# Fitting a minibinder to an acyl carrier protein

The starting design was a 93-residue minibinder that laid two helices and their connecting loop against an acyl carrier protein from Streptomycetaceae.

Target sequence: MTEHPTTTAGLTPDVEDLLVRELRVKPEALAADATLEEAGLDSLSLVELSVMLSELLDSKVSEDEIHDARTVGGLAVLVENKRRGR

Starting design: SSFRERVRAFREAFHRELGKLTVALLRESGDPDAPEVVELREAAREIDRFLKENPEADVEEIKELVKEKEEEAKFPRIKEKLRAFIEYLESLQ

Every structure and binding outcome here was computed, and none was measured in a lab.

On the binder's helix 1, H15, T22 and V23 rested against a helical stretch of the target containing L44, E48, V51 and M52, while R27 formed salt bridges with the target's E22 and E55. The binder's loop met the target's R21 and R24. From helix 2, R41 and R45 paired with the target's E48 and D42.

Each new design was made from the best so far, the incumbent, and compared with it. All substitutions were in the binder.

## The loop and the flanks

The first design was P32→F/K52→L. P32 had made a backbone hydrogen bond to the target's R24, and K52 a hydrogen bond to its S43. After these substitutions, the binder was predicted to hold on far more loosely than the incumbent. It could not be placed reliably on the target. Proline restricts a loop's shape, so losing it may have mattered, but the two changes could not be separated.

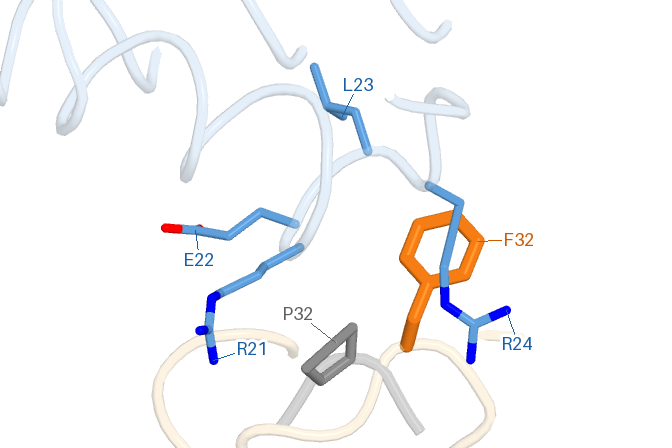
P32→F beside the target's R21, E22, L23 and R24, with the old side chain in gray, the new one in orange and target residues in blue. Here and below, any dashes link polar atoms that lie close in one sampled model; only those that persist from model to model count as bonds in the text.

In R11→F/A44→S, the arginine had no lasting contact with the target, and the alanine only grazed the target's L44. With this pair, the target was expected to be held about equally tightly, and the incumbent stayed. F11 found no partner, while S44 settled against the target's L44. The binder's K20 and R41 also gained contact with V51 and L44, respectively, to no evident benefit.

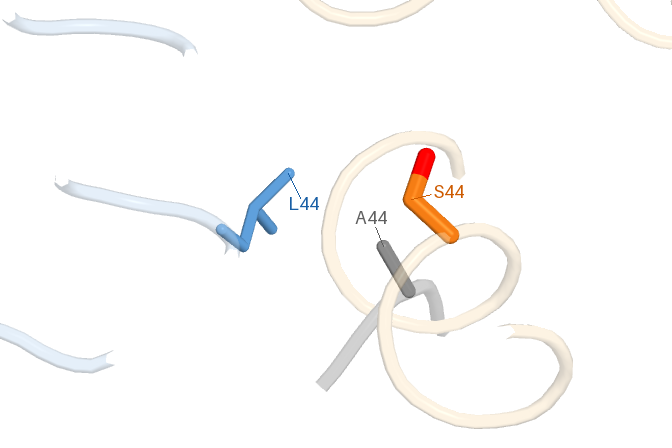
A44→S beside the target's L44.

## The central patch and helix 2

G19→S/K20→I changed neighbors on helix 1. The glycine had lightly touched the target's V47 and E48, and the lysine its V51. The modelled verdict was a probable improvement, and this design became the incumbent. S19 now rested on V47 and E48, and I20 on V51, although the binder's V23 lost contact with E48. Serine plausibly filled a small gap, and isoleucine offered a nonpolar partner to a valine, but their shares of the gain were unknown.

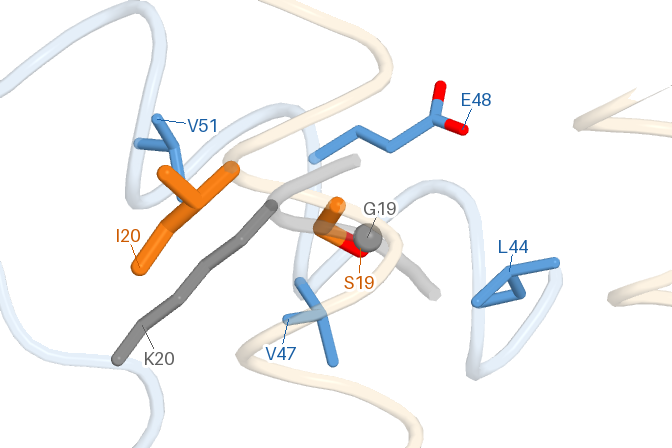
G19→S/K20→I facing the target's L44, V47, E48 and V51.

Next came R41→N/A44→L. R41 had formed a salt bridge with the target's E48 and a hydrogen bond to the backbone of E22, despite lying near the like-charged R24. A44 had skimmed the target's L44. Following these changes, the binder was predicted to bind far more weakly, and no dependable bound arrangement emerged. Asparagine lacks arginine's reach and charge, though the bulkier leucine could also have contributed.

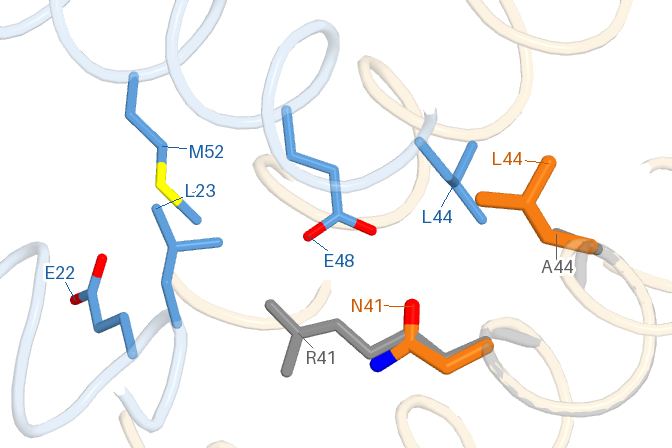
R41→N/A44→L laid onto the earlier design's pose, with the target's E22, L23, L44, E48 and M52.

K52→N replaced the lysine that hydrogen-bonded to the target's S43. Afterward, the binder was computed to hold on about as tightly as the incumbent, which was retained. The shorter asparagine made no regular contact, suggesting that this bond at the rim was worth little.

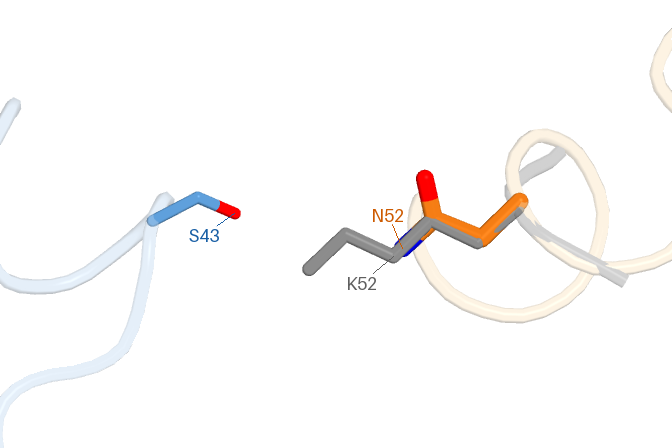
K52→N near the target's S43.

## Along helix 1

R16→N/L26→V shortened two side chains that had only brushed the target, at V47 and M52 respectively. Were they adopted, the prediction ran, the target would be held much more weakly. N16 still brushed V47, V26 leaned on the target's E22, and the backbone hydrogen bond from the binder's G30 to the target's R21 disappeared. Both new residues favor helices less than the old ones, so helix 1 may have shifted.

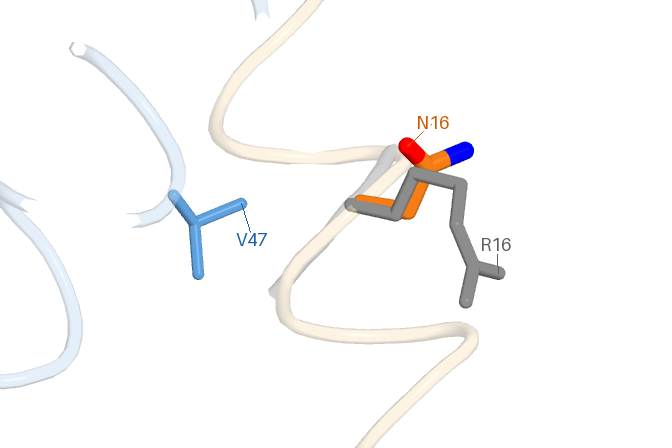
R16→N near the target's V47.

S19→A/R41→K altered the serine lying on the target's V47 and E48, and the arginine linking E48 to the E22 backbone. The computed result was a probable impairment, and a large one. A19 kept the serine's contacts. K41 kept the salt bridge but not the bond to E22, and G30 again let go of the target's R21. Positive charge alone may not replace arginine's branched, hydrogen-bonding tip, though the missing serine hydroxyl could have counted too.

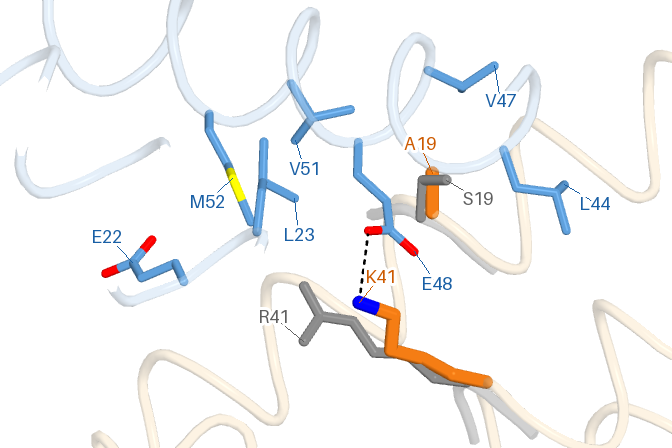
S19→A/R41→K with the target's E22, L23, L44, V47, E48, V51 and M52.

S19→I changed only the serine against the target's V47 and E48. Following this substitution, predicted binding was far weaker. Isoleucine kept those contacts and reached the target's L44 and V51 as well, but the bond between G30 and R21 was lost. The likely reading was that a bulky, branched side chain propped the helices apart, so touching more of the target did not mean fitting it better.

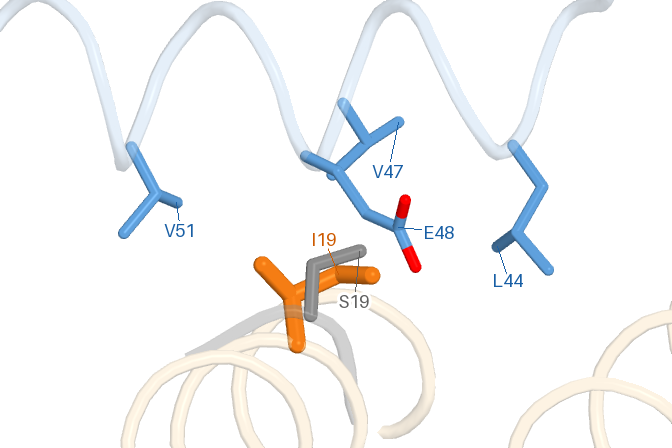
S19→I against the target's L44, V47, E48 and V51.

## The loop and the surface around the target's E48

P32→Y replaced a proline that, in the incumbent, nestled against the target's E22 and R24 and bonded to R24 through its backbone. After this change, the binder was expected to hold on far more loosely, and its position on the target became uncertain. Both designs with an aromatic ring here had fared this way, suggesting that the loop needed proline's compactness or rigidity.

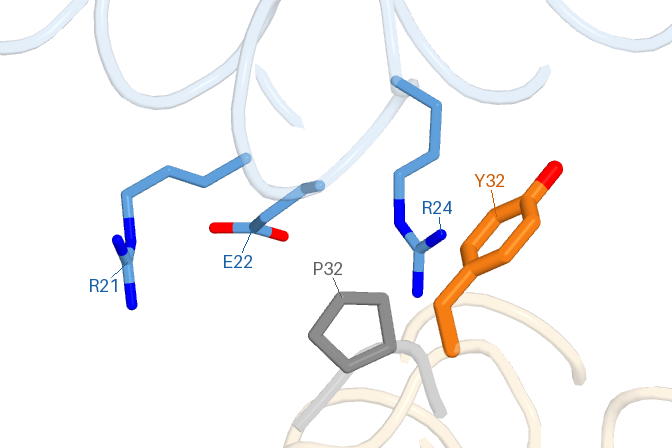
P32→Y beside the target's R21, E22 and R24.

I20→A/G30→K changed the isoleucine on the target's V51 and the glycine whose backbone bonded to its R21. With these in place, the target was predicted to be held more weakly. A20 no longer reached V51, and K30 merely grazed R21. Lost nonpolar contact could explain the drop, as could a loop deprived of glycine's flexibility.

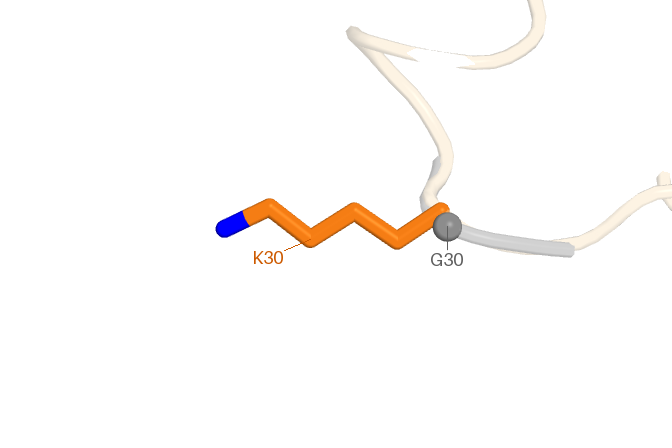
G30→K, with no target residue close enough to be drawn.

In R16→E/R41→Q, the first arginine had made faint contact with the target's V47, while the second engaged E48 and the E22 backbone. The computed effect was a probable severe impairment. E16 stayed at the edge of V47. Q41 hydrogen-bonded to the target's R24 and E48, but the salt bridge and the E22 bond were gone, and the binder's T22 came off E48. Both substitutions made the binder more negative, which probably suited this acidic surface poorly.

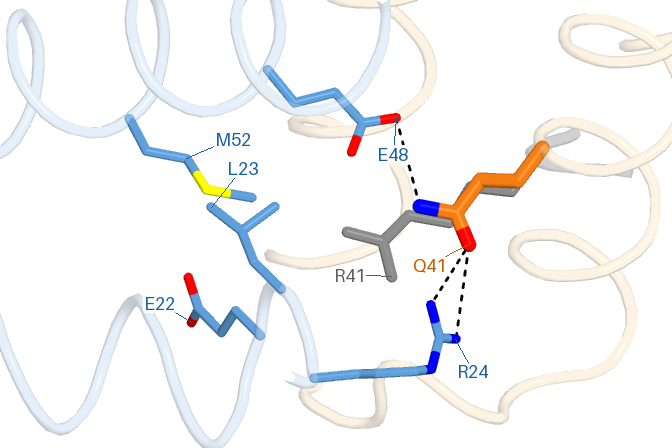
R41→Q among the target's E22, L23, R24, E48 and M52.

V23→I added one carbon to a side chain seated on the target's V51 and M52. Following it, the binder was predicted to bind much more weakly. I23 kept both contacts and added E48, while G30 lost its bond to the target's R21. As at position 19, there seemed to be little room to spare.

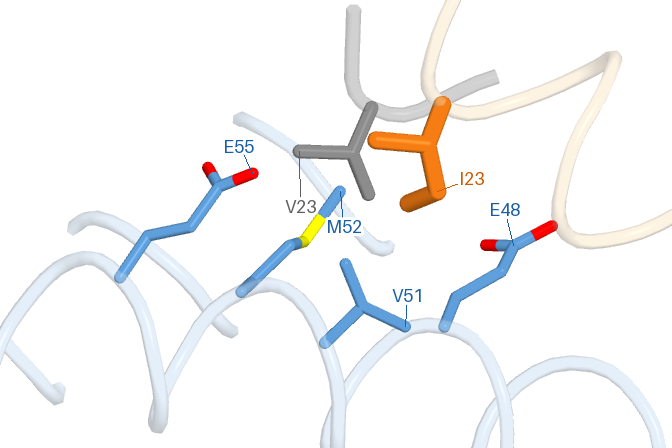
V23→I facing the target's E48, V51, M52 and E55.

R41→H changed only the arginine spanning the target's E48 and E22 backbone. The resulting binder was computed to hold on far more loosely, and no trustworthy complex emerged. Histidine is shorter and mostly uncharged at neutral pH, so it probably could not serve both partners. This design isolated the position, supporting the idea that losing R41 had also hurt the earlier pairs.

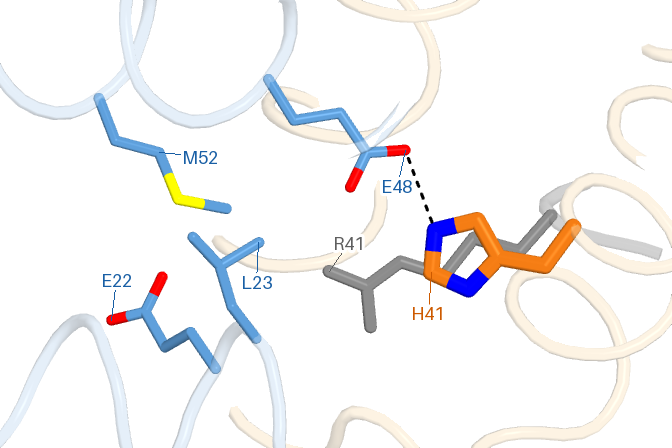
R41→H with the target's E22, L23, E48 and M52.

## Around the target's L44 and V47

A13→G/R16→L replaced an alanine with no steady target contact and the arginine that skirted the target's V47. With both adopted, the target was expected to be held more tightly, and this design became the incumbent. G13 made no steady contact either, and L16 lightly touched V47 and V51. Leucine may suit the edge of that nonpolar patch, but such faint contacts did not really explain the gain, and neither change was tested alone.

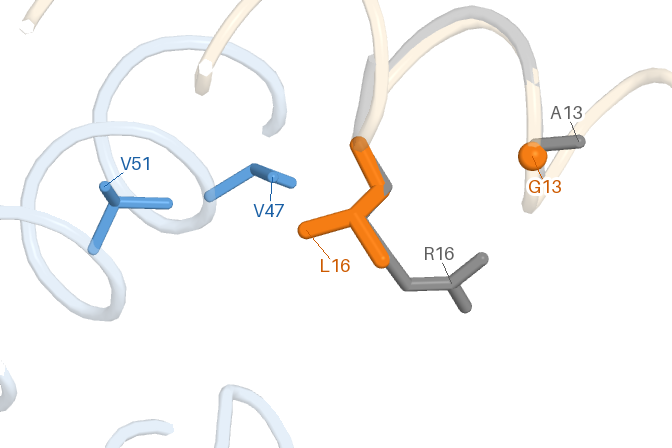
A13→G/R16→L with the target's V47 and V51.

L16→H/L21→F changed that leucine near the target's V47 and V51, along with another that had no regular target contact. The modelled outcome was a probable impairment. H16 grazed both valines and the target's E63, F21 stayed out of the interface, and the binder's P32 gained contact with E22. A more polar residue beside the valines, or a larger one disturbing the binder's own structure, could have been responsible, but the contacts did not settle it.

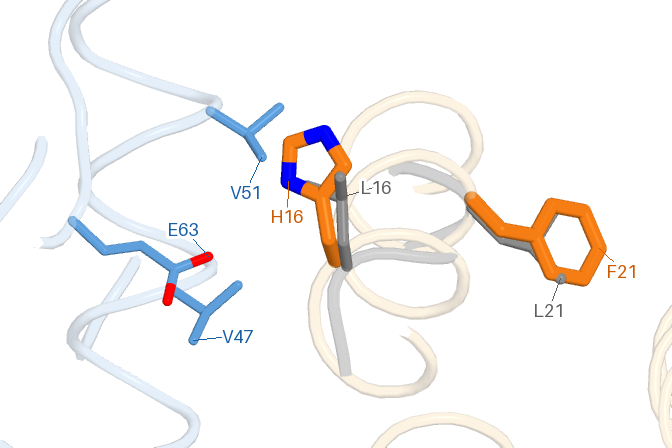
L16→H/L21→F with the target's V47, V51 and E63.

H15→R replaced a histidine that lay against the target's L44 and V47. Following this substitution, the binder was predicted to bind more strongly, making it the new incumbent. R15 kept those contacts and added a hydrogen bond to the target's S43 and a salt bridge with its E63. The binder's R45 gained a salt bridge with E48, while its D48 and K52 gave up hydrogen bonds to S43. Arginine probably suited the site because its long stem could cover nonpolar residues while its charged tip reached the acid beyond.

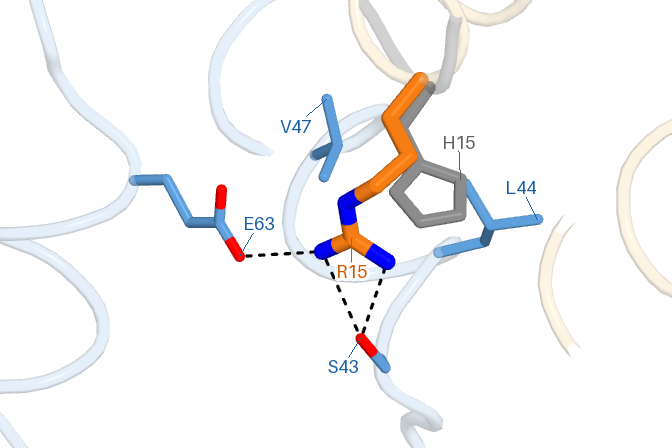
H15→R with the target's S43, L44, V47 and E63.

In A44→L/K52→L, the alanine had just touched the target's L44, and the lysine by now had no steady partner. After these substitutions, the binder was expected to hold on more loosely than the incumbent. The new leucine at 44 pressed against the target's L44, L52 remained unengaged, and the binder's R45 lost its salt bridge with E48. Since serine had been tolerated at 44, leucine may have crowded the neighboring arginine, though K52→L could not be ruled out.

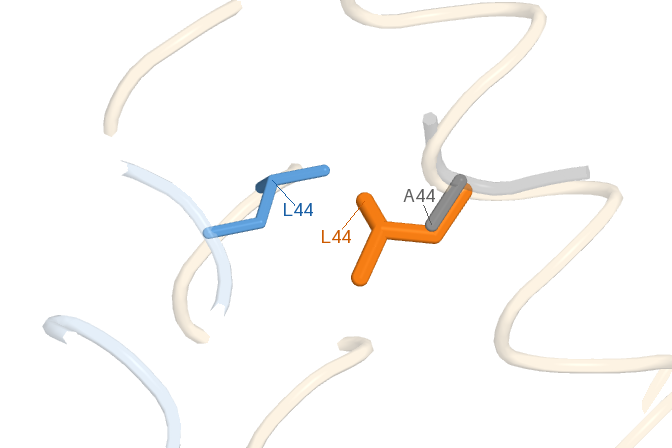
A44→L beside the target's L44.

## What this target wants

The best design overall carried A13→G/H15→R/R16→L/G19→S/K20→I. It was predicted to bind far better than the starting design, with a confidently modelled interface.

Final design: SSFRERVRAFREGFRLELSILTVALLRESGDPDAPEVVELREAAREIDRFLKENPEADVEEIKELVKEKEEEAKFPRIKEKLRAFIEYLESLQ

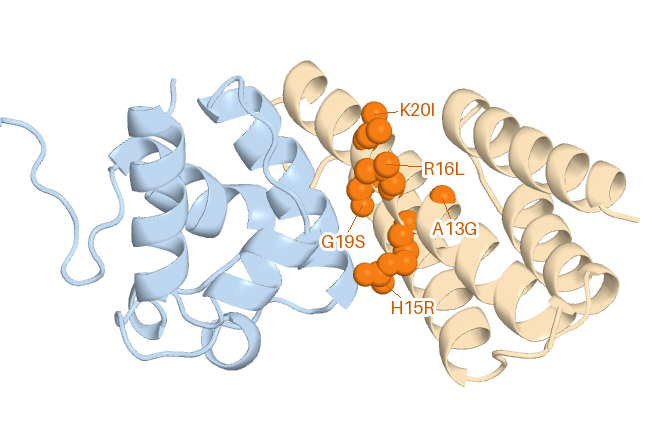
The final complex, with the target in pale blue, the binder in pale orange and side chains that differ from the start as orange spheres.

The predictions favored a close fit between helix 1 and the target's V47, E48, V51 and M52: a small side chain such as serine at binder position 19, threonine retained at 22 and valine at 23. They also favored nonpolar residues at 16 and 20, although leucine and isoleucine each arrived with a second substitution.

Around that patch, the predictions favored arginines that reached the target's acids. The binder's R15 covered L44 and V47 while engaging S43 and E63, and its R41 tied E48 to the E22 backbone. Every design that replaced R41 fared far worse, even with lysine. The binder's R27 paired with E22 and E55, its R45 with D42 and E48, and its D33 with R24, though these positions were never varied.

The predictions argued against extra bulk at 19 and 23, an aromatic ring in place of P32 and, less certainly, leucine at 44 or replacing G30. They put little value on the hydrogen bond from position 52. Above all, they favored side chains of the right size, reach and charge over those that simply touched more of the target.